Editing a minibinder against a bacterial NAD(P)H-flavin oxidoreductase

Target, NAD(P)H-flavin oxidoreductase: MKFLDNDKIIEAFHFRHACKVFDGSKKLSEQDFRTILESARLSPSSFGFEPWNLLILRDKAVREKIFAPTWGGQDALKNASEFVIILARKNADLHPQSTYITHMMNDIHGLNAEAQSLRRGFFDTFQKDHFCFYNNDPKIFDWACKQCYIALGNMLSVAGLLGVDSLPIEGFNHAQVEEILADSGLLDSKHFGVAVMCAFGFRLNEPKHAKTRQSLESITRFV

Starting binder: GTDEAADAVEAALAERNGNYDANDIWQILASDLKLDPASSLEVARALVERERARPEPDPRLVRMYKLIIWFLVNQPFGISDGDFSDLEEYLDS

This is the structural model for those sequences.
Amino acid sequence: MKFLDNDKIIEAFHFRHACKVFDGSKKLSEQDFRTILESARLSPSSFGFEPWNLLILRDKAVREKIFAPTWGGQDALKNASEFVIILARKNADLHPQSTYITHMMNDIHGLNAEAQSLRRGFFDTFQKDHFCFYNNDPKIFDWACKQCYIALGNMLSVAGLLGVDSLPIEGFNHAQVEEILADSGLLDSKHFGVAVMCAFGFRLNEPKHAKTRQSLESITRFV
Amino acid sequence: GTDEAADAVEAALAERNGNYDANDIWQILASDLKLDPASSLEVARALVERERARPEPDPRLVRMYKLIIWFLVNQPFGISDGDFSDLEEYLDS
Repeated sequence: MKFLDNDKIIEAFHFRHACKVFDGSKKLSEQDFRTILESARLSPSSFGFEPWNLLILRDKAVREKIFAPTWGGQDALKNASEFVIILARKNADLHPQSTYITHMMNDIHGLNAEAQSLRRGFFDTFQKDHFCFYNNDPKIFDWACKQCYIALGNMLSVAGLLGVDSLPIEGFNHAQVEEILADSGLLDSKHFGVAVMCAFGFRLNEPKHAKTRQSLESITRFV
Repeated sequence: GTDEAADAVEAALAERNGNYDANDIWQILASDLKLDPASSLEVARALVERERARPEPDPRLVRMYKLIIWFLVNQPFGISDGDFSDLEEYLDS
């Protein structure tokens, strides 16, 4: 089944851009925002362990608290219809023996105890031998963030298809934002860290220039 | 090769007097024998054939080998959509 014509999909990717100035008078419909959130929820992840969580910042006081350390998202904090912090799980939840991994296998994947034991063993081998990050907290968090970026990419793409503007944001002081969120009771720092932020809304102004990109030929090699 | 690895797995399991699960078998393949996933799959398939050909096959052991095979084929390491819906049907086949 083909859901959209190729040209319409490409048009949406030309529409989509890093929206740096949002029209604060325009809001997403709840249905469109739910669709964007669903695109994250339905994203694949390593082992299907879904090491993400979405913190939706609608409270102006919280947006104000992280304004200063979030230099790459200051207009979005003020004017975007929705502002999302994508959280990634840490080793406390991603250790092969963690209760979170057990929850995912038992309650979400529906595996019996024997299958859970084997899949836990696969994950242990993966961490120790294949990706070599077993009990390396920084590498484990970076790996979890890679999964979160799959979800981010889907959210940006779906927003574009809906005619909704978006902004992925890395311009923030990681430690300062996490401290503010933890002090506000919004982040359990043992289990989660901030992977990336993104905002959704509508452009105030049309972009002046088309996107610049390397040619498709320069970035692909058929073998 | 495959027969030597299968021999090693069977010898290791014999020393355990039935006290093992599918993860123990996986650790023999991956950790003790240091087989990559493709080789582990080949060996696990050989082990199913060997066990089924025995005068008194152990159905619990066949199920453990098949569980390893299913995961190596259907839920290999890395990115997944988390679809486990055909696992029990496969194990029962």

All structures and outcomes below are computed predictions, and none has been checked by experiment.

1. The p.Phe77Met and p.Gly82Ser variant is assessed against the starting binder, the initial reference, and its predicted binding is much stronger. In a binder loop, Met77 keeps the contacts of phenylalanine with target Phe47, Phe122, Phe126 and His130, and its flexible side chain may fit among these rings more easily. Ser82 only grazes the target. Binder Pro37 gains contact with target His130, while binder Arg63 loses its salt bridge to target Glu114. Neither edit can be credited alone, and both pass into the new reference.

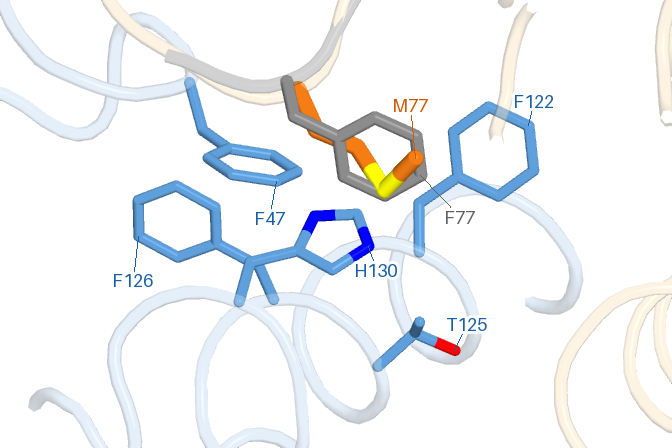
The p.Phe77Met edit is shown with the old side chain in gray, the new one in orange, and target Phe47, Phe122, Thr125, Phe126 and His130 in blue. Throughout, dashed lines are the polar contacts of just the one model drawn; a bond that most other predictions lack is treated as absent in the text.

2. Two edits are made to the binder, p.Leu67Phe and p.Ile79His, and the predicted outcome for binding is a large decline. On binder helix 4, Phe67 still meets target Glu114 and Ala115 but loses the leucine's contact with target Leu118. In the loop, His79 gives up target Pro44, reaches target Ser46 and Ile150, and hydrogen bonds to target Gln147. The new contacts may not repay the loss of the original aliphatic packing. The reference is unchanged.

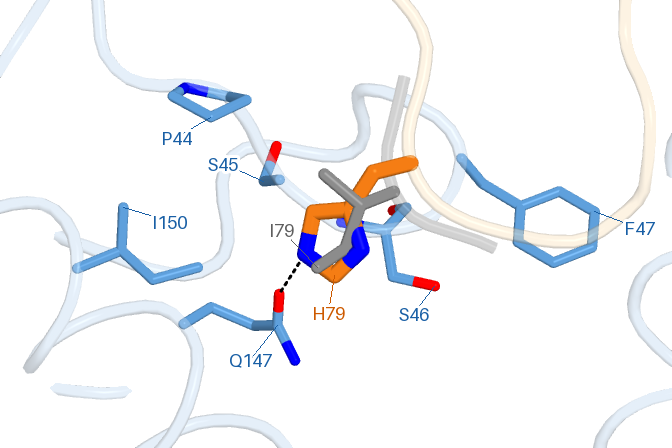
The p.Ile79His edit is shown with target Pro44, Ser45, Ser46, Gln147 and Ile150.

3. Against the reference, the p.Ala22Val and p.Ala30Leu variant likely loses on predicted binding, by a wide margin. Both alanines lie on binder helix 2, where Ala22 rests against target Leu118 and Ala30 just reaches target Thr125. The variant cannot be placed reliably on the target, so its contacts are unknown. Larger side chains may crowd this face of the helix, and both alanines stay.

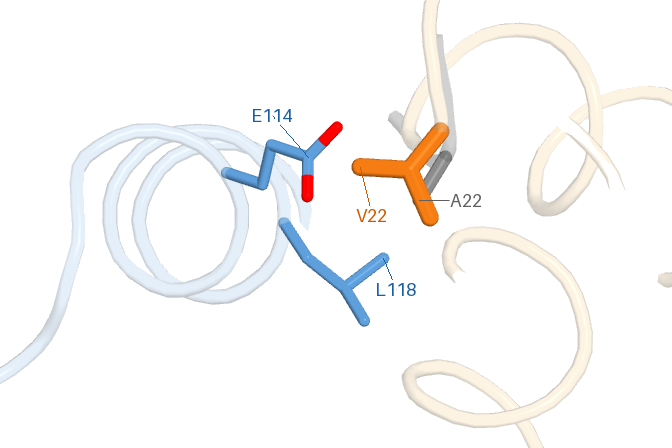
The p.Ala22Val edit is shown with target Glu114 and Leu118.

4. For the p.Leu67Ala and p.Phe71Leu variant, the computed verdict is a greatly impaired binder. On binder helix 4, Phe71 spans target Leu111, Ala115, Leu118, Arg119 and Phe122, of which leucine retains only Leu118 and Phe122. Binder Ala67 loses target Glu114 and Ala115 and scarcely reaches Leu118. Shrinking both side chains probably leaves a largely hydrophobic patch poorly covered. Neither edit is kept.

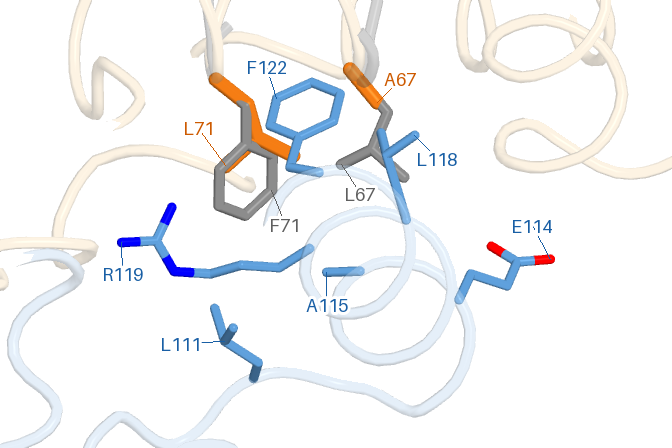
The p.Phe71Leu and p.Leu67Ala edits are shown with target Leu111, Glu114, Ala115, Leu118, Arg119 and Phe122.

5. Modelled binding after p.Trp26Tyr, p.Gln75Asp and p.Phe84Arg is far worse than that of the reference. Trp26, on binder helix 2, lies across target Leu118, Gly121, Phe122 and Thr125 and hydrogen bonds to the threonine. In the binder loop, Phe84 contacts target His109, Leu111 and Arg119, and Gln75 brushes that arginine. No dependable arrangement emerges for the variant. A smaller ring at 26 or a positive charge near target Arg119 could be responsible, and all three edits are dropped.

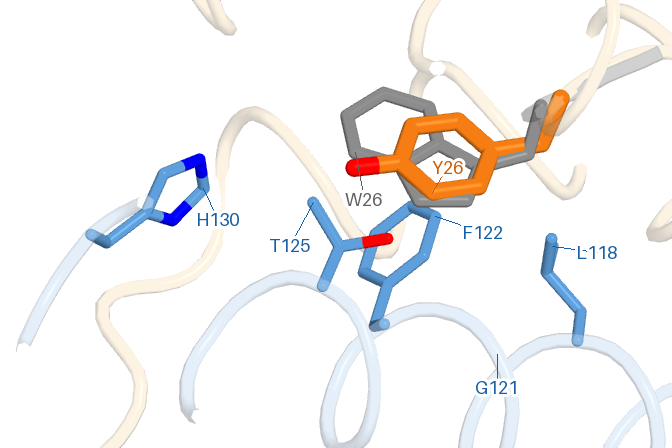
The p.Trp26Tyr edit is shown with target Leu118, Gly121, Phe122 and Thr125.

6. Within the binder, p.Gln75Trp and p.Asp81Met sharply decrease predicted affinity for the target. The original loop residues make only glancing contact, Gln75 with target Arg119 and Asp81 with target Pro44. The position of the variant on the target is uncertain, so the contacts do not explain the loss. The reference stands.

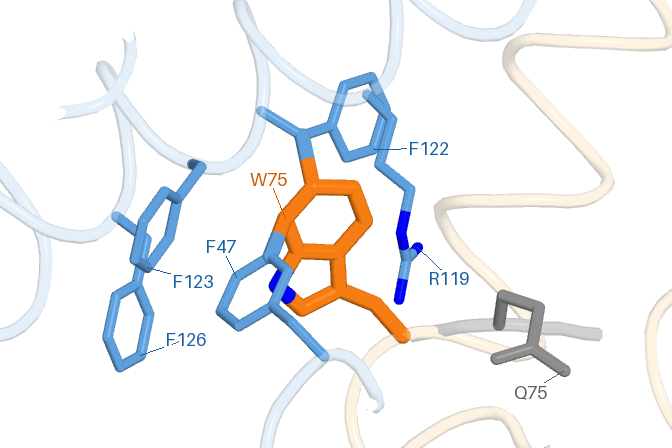
The p.Gln75Trp edit is shown with target Phe47, Arg119, Phe122, Phe123 and Phe126.

7. The variant assessed here carries p.Asp7Arg, p.Met64Lys and p.Asp83Asn, and its predicted binding is stronger than that of the reference. On binder helix 4, Met64 hardly reaches target Glu114, whereas Lys64 lies against it and forms a salt bridge. Binder Asp21 also comes against that glutamate, a pairing of like charges that the lysine may ease. Binder positions 7, on helix 1, and 83, in the loop, have no lasting target contact before or after. The salt bridge is a plausible cause, though it is not tested alone, and all three edits join the reference.

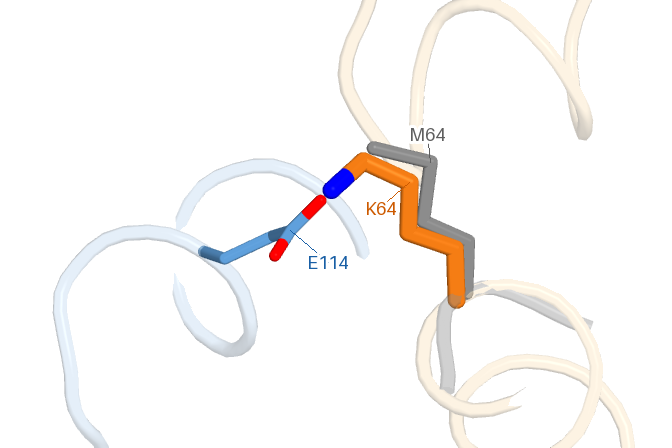
The p.Met64Lys edit is shown with target Glu114.

8. The binder receives p.Trp26Asn and p.Leu72Asn, and the computed outcome for binding is a steep decline. On helix 2, Asn26 still touches target Leu118 and Phe122 but loses Gly121 and Thr125, including the hydrogen bond. On helix 4, Asn72 only skims target Phe122, against which the leucine sits. Small polar amides are probably poor substitutes for nonpolar bulk on this surface. The reference is retained.

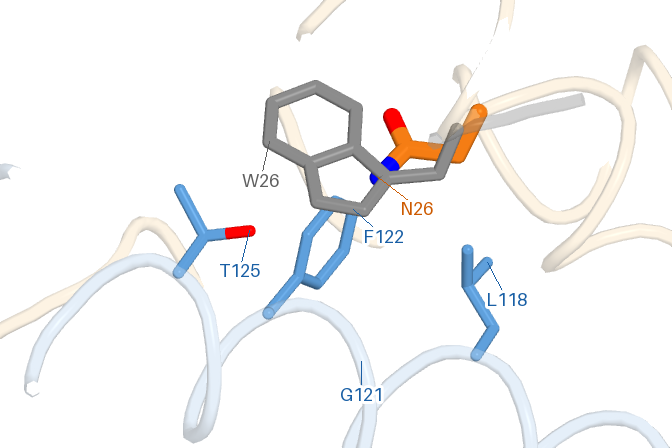
The p.Trp26Asn edit is shown with target Leu118, Gly121, Phe122 and Thr125.

9. Against the reference, the p.Ile68Phe and p.Met77Phe variant is expected to lose heavily on binding. On binder helix 4, Phe68 keeps the isoleucine's contact with target Leu118 and adds Phe122. The restored binder Phe77 meets much the same aromatic cluster as methionine. The contacts alone do not explain the loss, although two rigid rings may compete for room around target Phe122. Binder Ile68 and Met77 stay.

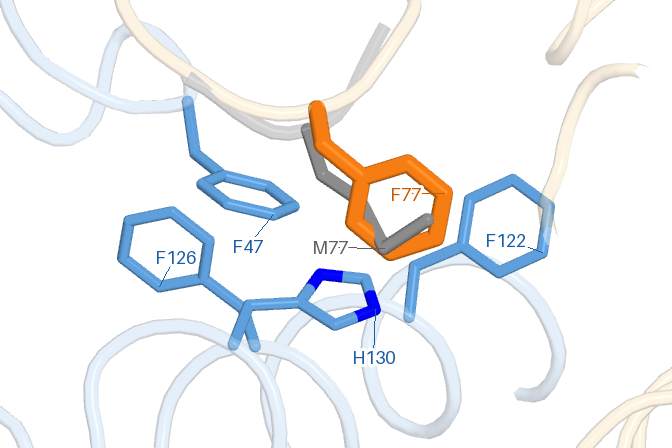
The p.Met77Phe edit is shown with target Phe47, Phe122, Phe126 and His130.

10. For the p.Ile68Tyr, p.Ile79Val and p.Phe84His variant, the predicted verdict is a severely impaired binder. In the reference, binder Ile68 contacts target Leu118, binder Ile79 lies along target Pro44, Ser45, Ser46 and Ile150, and binder Phe84 covers target His109 and Leu111. The variant yields no trustworthy complex. Shortening one hydrophobic side chain while making two others more polar may loosen several sites at once. None of the edits is kept.

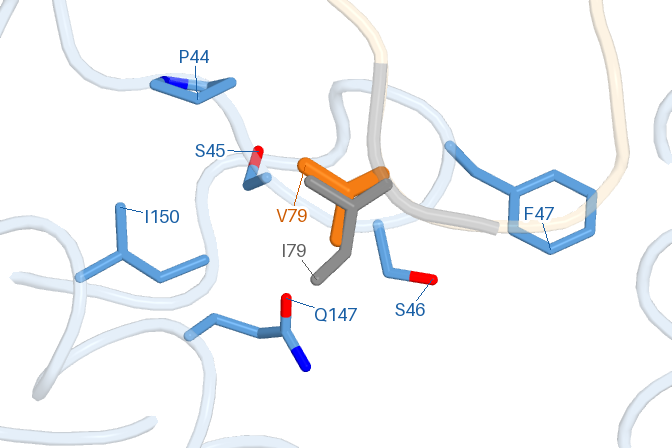
The p.Ile79Val edit is shown with target Pro44, Ser45, Ser46 and Ile150.

11. Predicted binding after p.Ser82Val and p.Leu87Ile is better than that of the reference. In the binder loop, Val82 settles against target Gly48 and His109, which serine only brushes. On binder helix 5, Ile87 remains marginal, as leucine is, just reaching target Leu111. A backbone hydrogen bond from binder Gln75 to target Arg119 is lost. The added nonpolar packing at 82 is the likelier source of the gain, but the edits are not separated, and both enter the reference.

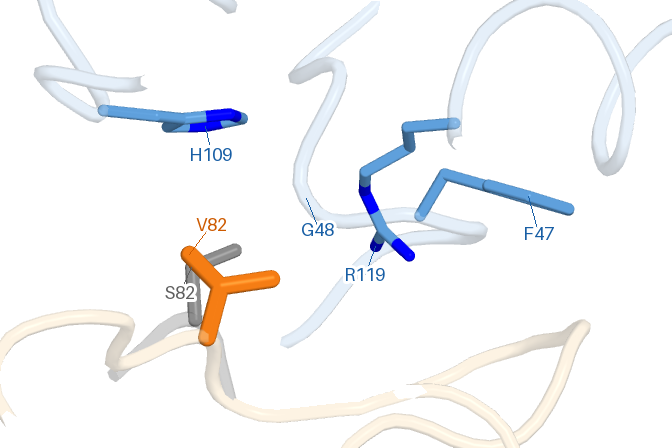
The p.Ser82Val edit is shown with target Phe47, Gly48, His109 and Arg119.

12. Within the binder, p.Gln27Ser and p.Met77Tyr decrease modelled affinity for the target. On helix 2, Ser27 loses the glutamine's faint contact with target Gly121 and Thr125. Binder Tyr77 has the same partners as methionine, target Phe47, Phe122, Phe126 and His130, so the contacts explain little. The result agrees with variants 1 and 9 in suggesting that this cluster prefers a flexible chain to a ring. The reference is unchanged.

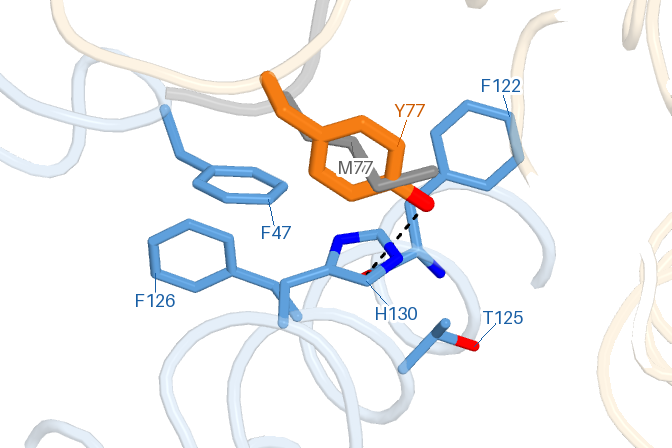
The p.Met77Tyr edit is shown with target Phe47, Phe122, Phe126 and His130.

13. The variant assessed here combines p.Leu67Ala and p.Phe71Tyr, and its computed binding is much weaker than that of the reference. Binder Ala67 again surrenders most of the leucine's packing. Binder Tyr71 hydrogen bonds to the backbone of target Ala115 but loses target Leu111, and the salt bridge from binder Lys64 to target Glu114 disappears. Variant 4 also contains p.Leu67Ala, which makes that edit a suspect without clearing either replacement at 71. Both edits are discarded.

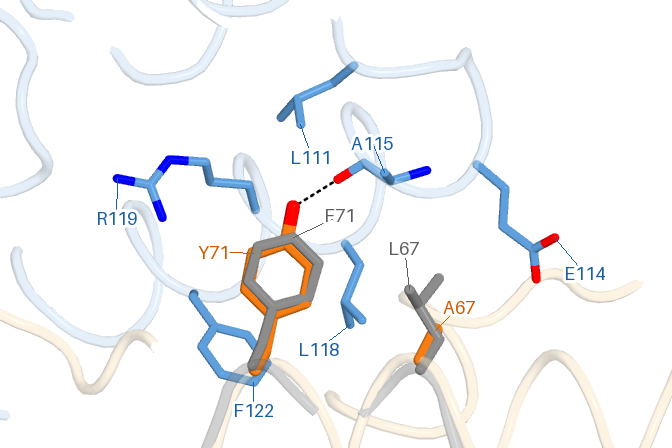
The p.Phe71Tyr and p.Leu67Ala edits are shown with target Leu111, Glu114, Ala115, Leu118, Arg119 and Phe122.

14. Three edits are made, p.Asn23Ile, p.Phe71Tyr and p.Leu72Tyr, and the expected outcome for binding is a large decline. On binder helix 2, residue 23 shifts from target Ser117 to Leu118 and Gly121, while binder Trp26 loses its hydrogen bond to target Thr125. Binder Tyr71 gives up target Leu111 and Ala115, and binder Tyr72 leaves target Phe122. The tyrosines may be too large or too polar for these snug positions. The reference stands.

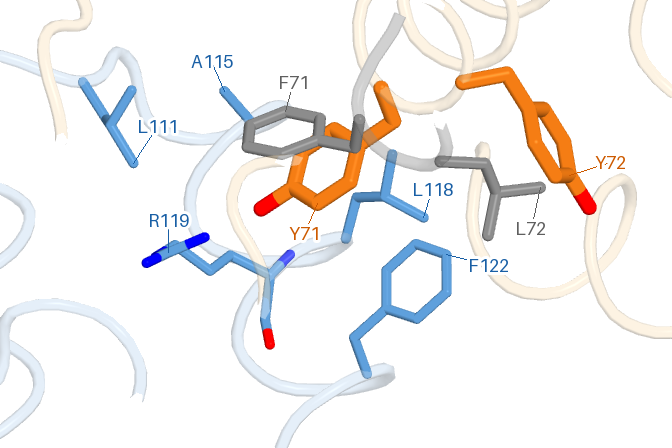
The p.Phe71Tyr and p.Leu72Tyr edits are shown with target Leu111, Ala115, Leu118, Arg119 and Phe122.

15. Against the reference, the p.Ser80His and p.Val82Gly variant likely loses on predicted binding. In the binder loop, His80 keeps the backbone hydrogen bond to target Ser45, and adds contact with target Phe47 and a hydrogen bond to target Arg119. Gly82, however, loses the valine's hold on target Gly48 and His109. That loss, perhaps with a more mobile loop, seems to outweigh the additions, in keeping with variants 1 and 11. Neither edit is adopted.

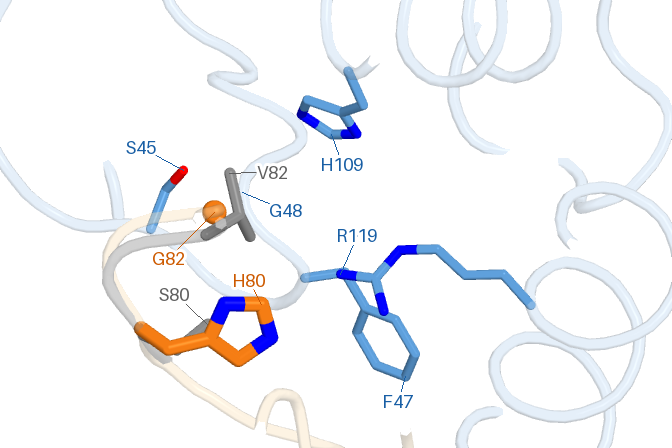
The p.Ser80His and p.Val82Gly edits are shown with target Ser45, Phe47, Gly48, His109 and Arg119.

The best design overall is variant 11, which is predicted to bind far better than the starting binder. Relative to the start, it carries p.Asp7Arg, p.Met64Lys, p.Phe77Met, p.Gly82Val, p.Asp83Asn and p.Leu87Ile.

Final binder: GTDEAARAVEAALAERNGNYDANDIWQILASDLKLDPASSLEVARALVERERARPEPDPRLVRKYKLIIWFLVNQPMGISDVNFSDIEEYLDS

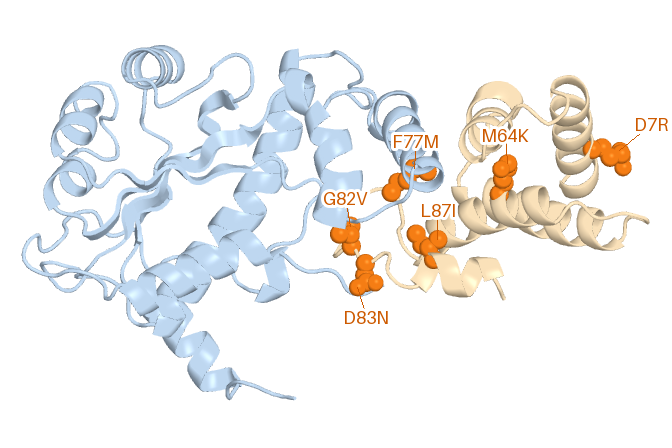
The whole final complex is shown with the target in pale blue, the binder in pale orange, and the side chains that differ from the start as orange spheres.

Because every variant combines edits, the preferences of single positions remain inferences. The predictions favor close hydrophobic cover of the target helix around Leu118 and Phe122. The binder supplies it with a small Ala22, a broad Trp26 that also hydrogen bonds to target Thr125, aliphatic Leu67, Ile68 and Leu72, and the unsubstituted ring of Phe71. At the edge of this patch, a positive Lys64 on the binder complements target Glu114.

In the binder loop, the predictions favor flexible Met77 among the target's aromatic rings, aliphatic Ile79 beside target Pro44, compact Val82 against target Gly48 and His109, and aromatic Phe84 over target His109 and Leu111. Binder Gly78 and Ser80 hold this loop through backbone hydrogen bonds to target Phe47 and Ser45. The predictions disfavor shrinking the hydrophobic anchors or making them polar, enlarging the helix 2 alanines together, and putting rings where aliphatic chains already fit. An extra hydrogen bond does not appear to compensate when nonpolar packing is lost in the same variant.